Student: The binder covers a patch of strands and neighbouring loops on a bacterial ferredoxin, where aromatic side chains lie among charged ones.

The target is: MGRFQKHIFVCINERKSGDTRGCCTSRGSLKLLDHLKGRVHELGLKKKVRVNKSGCLDACSQGPTMVIYPDDIWYAPRTKEDMEEILIEHIQNNRPVEKLVISYK

The starting minibinder is: SKEVKQAVLKIMNGLLNEEDIPFSSEVVRIISKNLEEAGKYAAETFSNLSSSFSYDEVSKEFKKVKSMREFHHLFMKYYFKYMKLLQ

Modelled complex:
């Protein structure tokens, strides 16, 4: 098999000083990322699952966003509990969490 | 341009070296403003990595890309294909 079975990208968008427009990433996105990274480590998944940061992928209007490859499924978790559900159901068990899936076309 | 080519190469190097943010905000910004050019460099990058990737076939797919989301998806699709070739 390949080195990683899944690549996860959590959108973090840092704007330069002076830009007053909102963005999809915030302190909330970083907290969700930290939760996911910690849980991936605790569950012994680091050899199979790679958690990455990404710049804005044009899904800002739906709040904090993430994508899982190769599945190409996009989520907008709002809470640590949302992220935990994605981890258990999708990342560990390949069952997408339909209520958290976003459509971005 | 040299800036767009470097942005595409940074993504590939970031993925291969397992860096924390292969699609950095700066790289995303450059590519999203230059999608057609970035697509050509992506096709060039993959075709240079392996003879299994035809520049013409890969560039044809990247020409259909109309957003950074689509670019991200297609780049990762080919990245996974490349990783499978390496076993």
């Amino acid at each position: 098999m390949g080195r990683f079975q899944k690549h996860i990208f959590v959108c973090i968008n840092e704007r330069k000083s002076g830009d007053t427009r909102g963005c999809c990433t915030s302190r909330g996105s970083l907290k969700l990322l930290d939760h996911l990274k910690g849980r991936v480590h605790e569950l012994g998944l680091k050899k199979k699952v790679r958690v990455n940061k990404s710049g804005c992928l044009d899904a800002c209007s739906q709040g904090p966003t993430m994508v899982i490859y190769p599945d190409d499924i996009w989520y907008a978790p709002r809470t640590k509990e949302d992220m935990e559900e994605i981890l258990i159901e999708h990342i560990q068990n390949n069952r997408p969490v339909e209520k958290l899936v976003i459509s971005y076309k | 341009s040299k800036e767009v080519k470097q942005a595409v190469l940074k993504i590939m190097n970031g993925l291969l070296n397992e860096e924390d943010i292969p699609f950095s905000s700066e790289v995303v910004r450059i590519i999203s403003k230059n999608l057609e050019e970035a697509g050509k460099y992506a096709a060039e990058t993959f075709s240079n990595l392996s003879s299994s990737f035809s520049y013409d076939e890969v560039s044809k797919e990247f020409k259909k890309v109309k957003s950074m989301r689509e670019f991200h998806h297609l780049f990762m699709k080919y990245y996974f294909k490349y990783m499978k070739l390496l076993q």

How do they meet?

Tutor: The binder's loop at 18–23 runs past target R50, K53 and G55, while its fifth helix covers target H7, F9, Y69 and W74. All structures and outcomes here are computed, not measured.

Student: Each round alters the best design so far, the baseline. Do S59A and H73S weaken binding?

Tutor: No, predicted binding strengthens greatly, and both enter the baseline. Position 59 has no steady target contact either way. On the fifth helix, serine keeps histidine's hydrogen bond to target D72 and adds bonds to target Y69 and W74. A small polar group may fit better there, though neither change is tested alone.

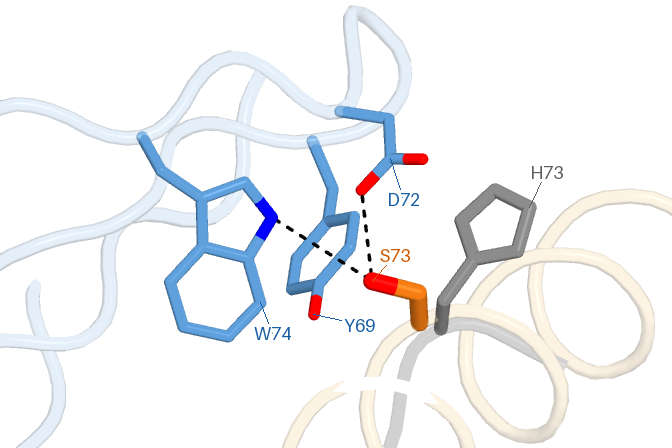
H73S beside target Y69, D72 and W74, with the old side chain gray, the new orange and the target blue. In every panel, a dashed line is a polar contact in that particular model; the description keeps to bonds found in a majority of the models.

Student: Do S24Y and M83E bring stronger binding than the baseline's?

Tutor: No, modelled binding weakens. Loop position 24 still only grazes target G55. Helical M83 rests against target M1, whereas glutamate merely brushes target R3 and H7, so lost nonpolar contact may contribute.

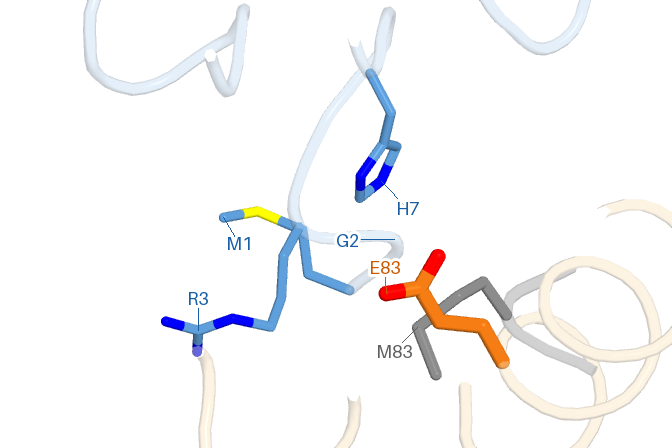
M83E near target M1, R3 and H7.

Student: Can you tell me whether I21E damages the interface?

Tutor: No, it is predicted to benefit binding, and it is kept. This loop residue gives up target I12 and S54 but stays against K53, while binder D20 switches its salt bridging from target K37 and K53 to R50. An acid plausibly suits these basic surroundings.

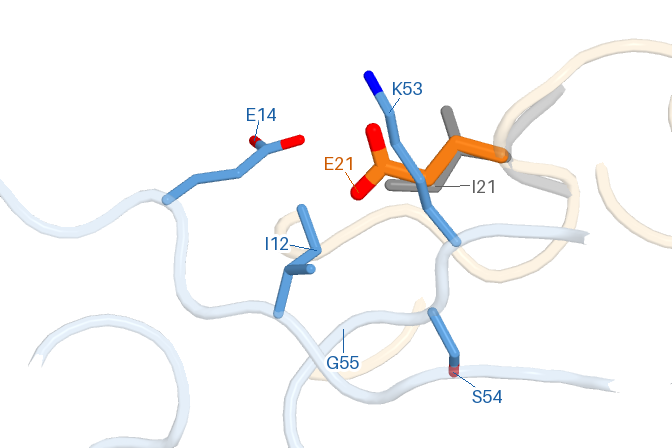
I21E with target I12, K53 and S54.

Student: How would E18V, S24N and M76V change engagement with the target?

Tutor: They weaken predicted engagement. Both loop positions keep their contacts. On the helix, M76 reaches target H7, F9 and Y69, but valine reaches only Y69, and may be too short to fill this aromatic patch.

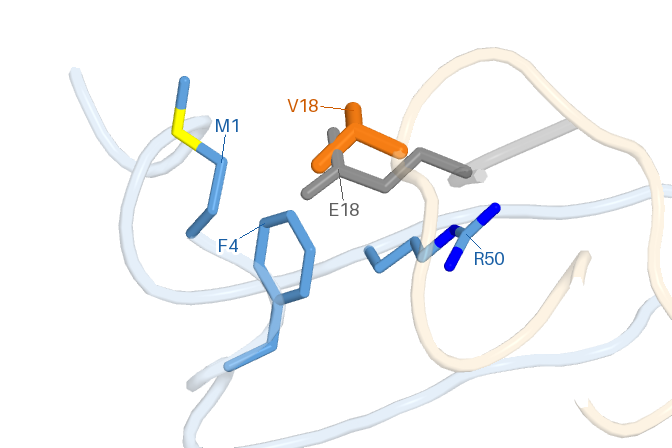
E18V with target M1, F4 and R50.

Student: Does E21G strengthen binding?

Tutor: No, computed binding gets weaker. Glycine has no side chain to lay against target K53, and binder D20 loses its salt bridge to target R50. The loop may also become floppier.

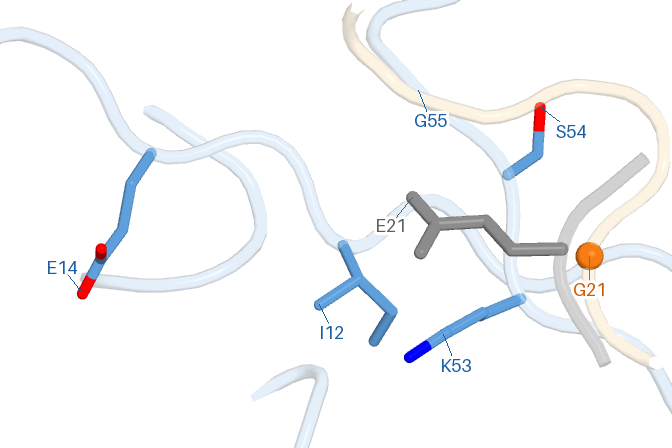
E21G near target K53 and S54.

Student: Does R69E weaken binding?

Tutor: Yes, greatly, in the prediction. The helical arginine lies against target W74 and Y104. Glutamate instead pairs with target R15 and R21 in a shifted pose, and those salt bridges apparently cannot replace the aromatic contacts.

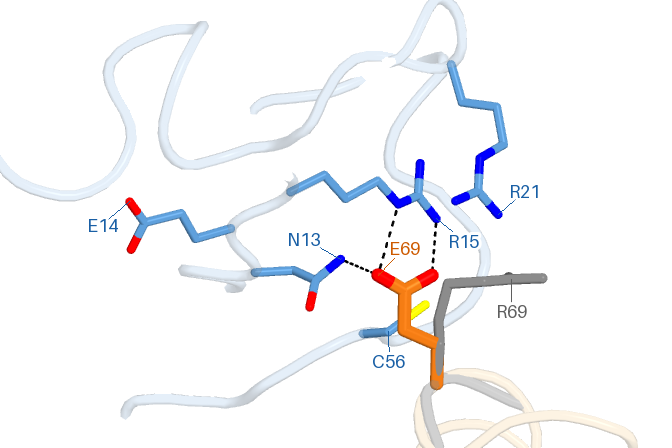
R69E near target N13, R15, R21 and C56, with the old binder overlaid on the new pose.

Student: Do E18R and R69K give stronger binding than the baseline?

Tutor: No, predicted binding weakens. R18 keeps target F4 and R50 and adds M1 and G2, while K69 still meets target W74 and Y104. These contacts leave the decline unexplained.

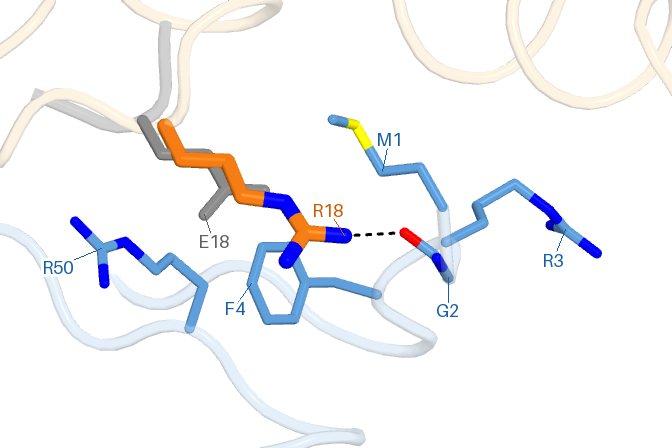
E18R beside target M1, G2, F4 and R50.

Student: Would R69Y damage the interface?

Tutor: Yes, binding is expected to suffer badly. Tyrosine also touches target W74 and Y104, so the partners alone don't explain it. Perhaps arginine's flat, positively charged tip suits those rings in a way that tyrosine, lysine and glutamate cannot match.

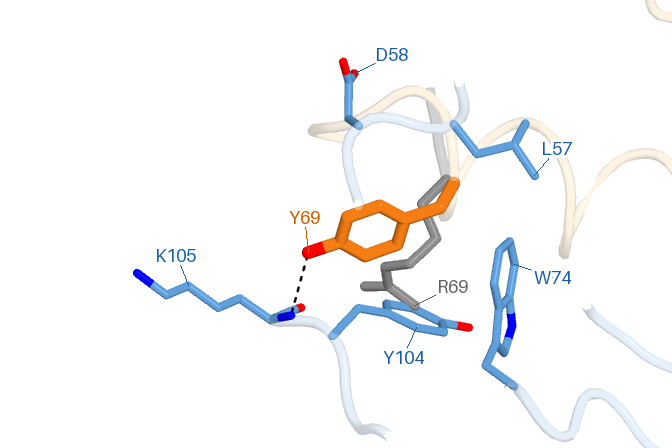
R69Y with target W74 and Y104.

Student: How would E21Q, S25H and M68H affect engagement?

Tutor: They sharply weaken modelled engagement. Q21 stays against target K53, helical position 25 remains peripheral, and H68 gains a backbone hydrogen bond with target D58. Losing the negative charge beside target K53 may matter, but the three effects cannot be separated.

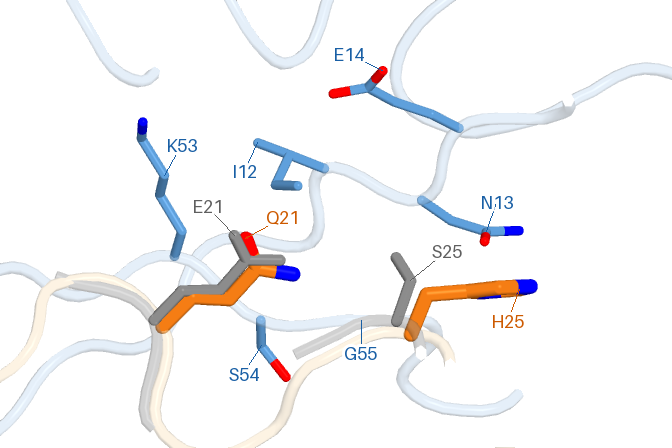
E21Q and S25H near target N13, E14, K53 and G55.

Student: Do R69K, F80D and Q87G strengthen binding?

Tutor: No, predicted binding gets weaker. K69 retains its aromatic partners, and the terminal Q87 has little contact to lose. Helical F80 sits against target K6, H7, Y69 and P70, whereas aspartate scarcely reaches P70. Removing that ring is a plausible cost.

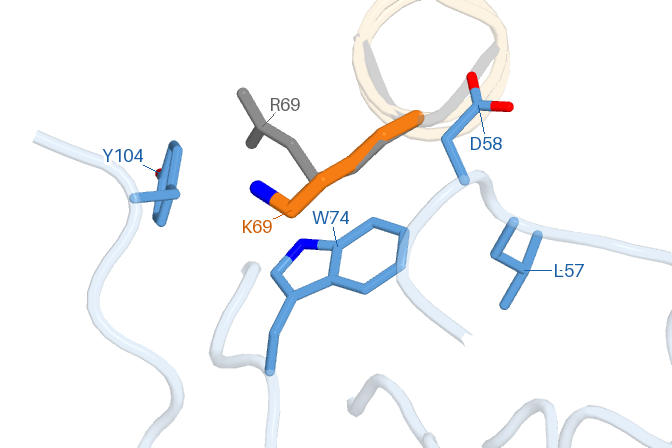
R69K with target D58, W74 and Y104.

Student: Does E21D weaken binding?

Tutor: No, computed binding looks about the same, and the baseline keeps E21. Aspartate also lies against target K53, suggesting either acid serves. Binder D20's salt bridge to target R50 disappears here too, so that loss alone is unlikely to explain the glycine result.

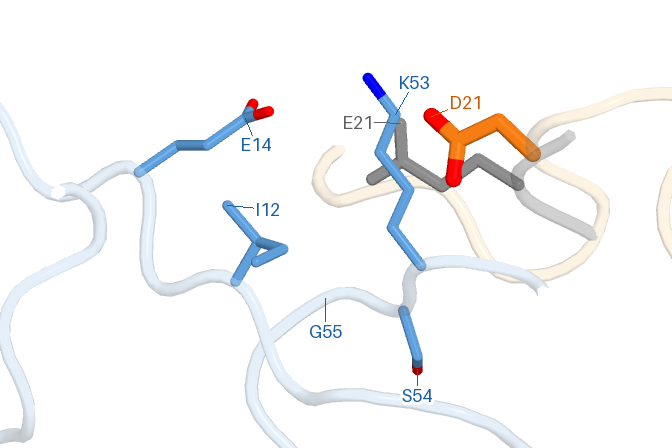
E21D near target K53 and S54.

Student: Do R69W and H72Y bring stronger binding than the baseline's?

Tutor: No, modelled binding weakens, although tryptophan touches more of the target. Helical H72 nestles against target F9 and L57 and hydrogen-bonds to target S54 and Y69. Tyrosine trades target F9 and Y69 for G55 and W74, perhaps because it is too long for histidine's niche.

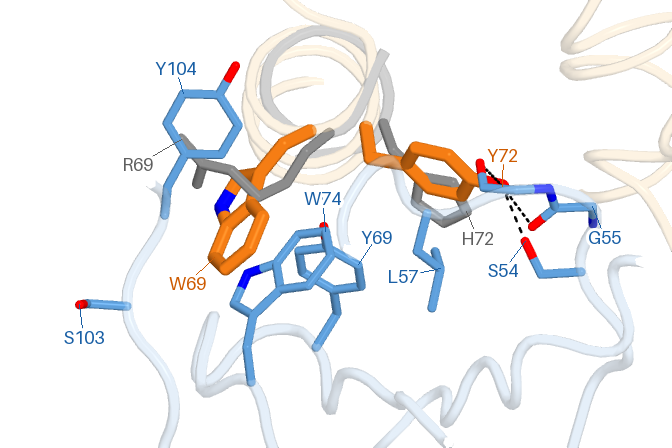
H72Y and R69W with target S54, L57, Y69, W74 and Y104.

Student: Can you tell me whether H72Y with F80W damages the interface?

Tutor: Yes, predicted binding suffers greatly. Tyrosine makes the same trade, and W80 leaves target H7 while reaching F4 and Q5. Larger rings may fit this surface poorly, though neither change is isolated.

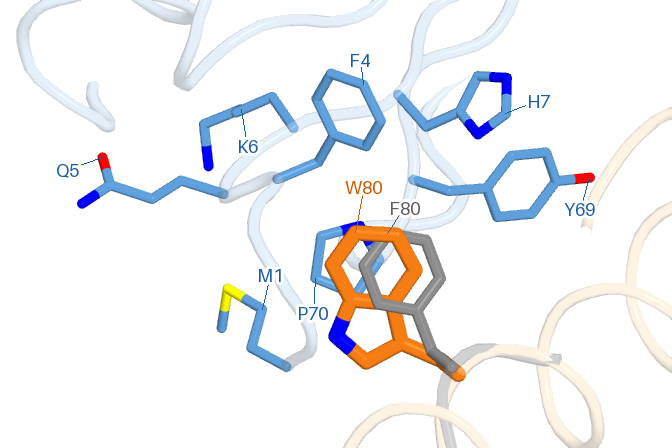
F80W among target F4, Q5, H7, Y69 and P70.

Student: How would E21D and S73D change engagement?

Tutor: They greatly weaken computed engagement. D21 keeps target K53, and E21D alone makes little difference, which points to S73D. Serine hydrogen-bonds to target D72, whereas aspartate places a like charge beside it and is probably repelled.

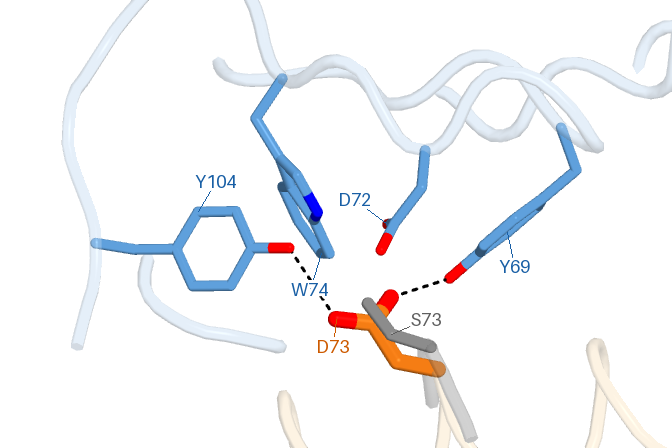
S73D beside target Y69, D72 and W74.

Student: Do P22L and H72D strengthen binding?

Tutor: No, binding is predicted to weaken. In the loop, leucine keeps target F9 and adds a backbone hydrogen bond with target K53. Aspartate at binder position 72 loses target F9 and S54, and its charge may be costly in this largely nonpolar spot.

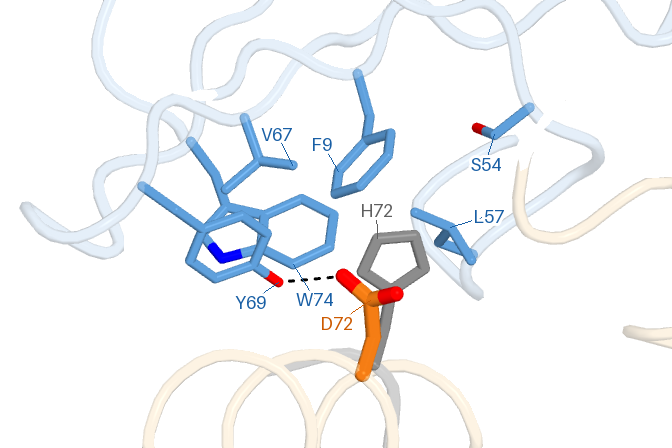
H72D with target F9, S54, L57 and Y69.

Student: Do E19D, D20A and E70Q weaken binding?

Tutor: No, they strengthen predicted binding, and all are kept. D19 lets go of target R50, and helical position 70 has no steady contact before or after. Alanine gives up the salt bridge to target R50 and a backbone bond to K53, but the backbones of binder G14, L15, N17 and A20 now hydrogen-bond to R50. That rearrangement may outweigh the losses.

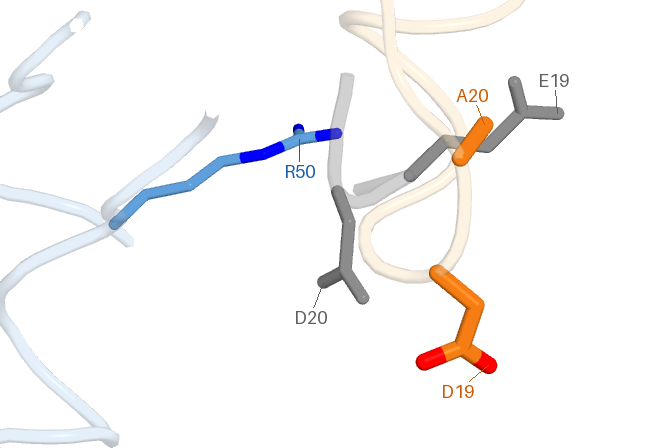
D20A and E19D beside target R50, with the old binder overlaid on the new pose.

Student: Which design is best overall?

Tutor: The one carrying E19D, D20A, I21E, S59A, E70Q and H73S. It is predicted to bind far better than the start, with a confidently modelled interface.

Its sequence is: SKEVKQAVLKIMNGLLNEDAEPFSSEVVRIISKNLEEAGKYAAETFSNLSSSFSYDEVAKEFKKVKSMRQFHSLFMKYYFKYMKLLQ

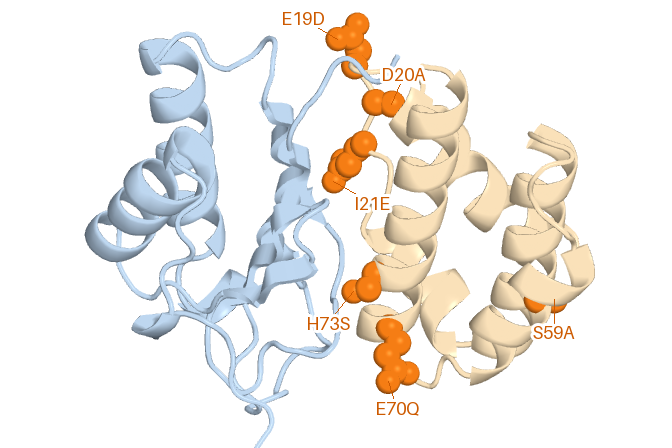
The final complex, with the target pale blue, the binder pale orange and the changed side chains as orange spheres.

Student: What does this target want from a binder?

Tutor: The predictions favor a helix with arginine at 69 against target W74 and Y104, histidine at 72 by target F9 and Y69, and a small, uncharged hydrogen-bonding residue at 73 beside target D72. Binder M76 and F80 supply nonpolar cover for target H7 and Y69. In the loop, they favor an acid at 21 beside target K53, P22 and F23 against target F9, and backbone groups available to target R50.

They disfavor glutamate or tyrosine at binder position 69, an acid at 73 and glycine at 21. Less certainly, because those changes come in combinations, they also disfavor shortening 76 or putting acids or larger rings at 72 and 80.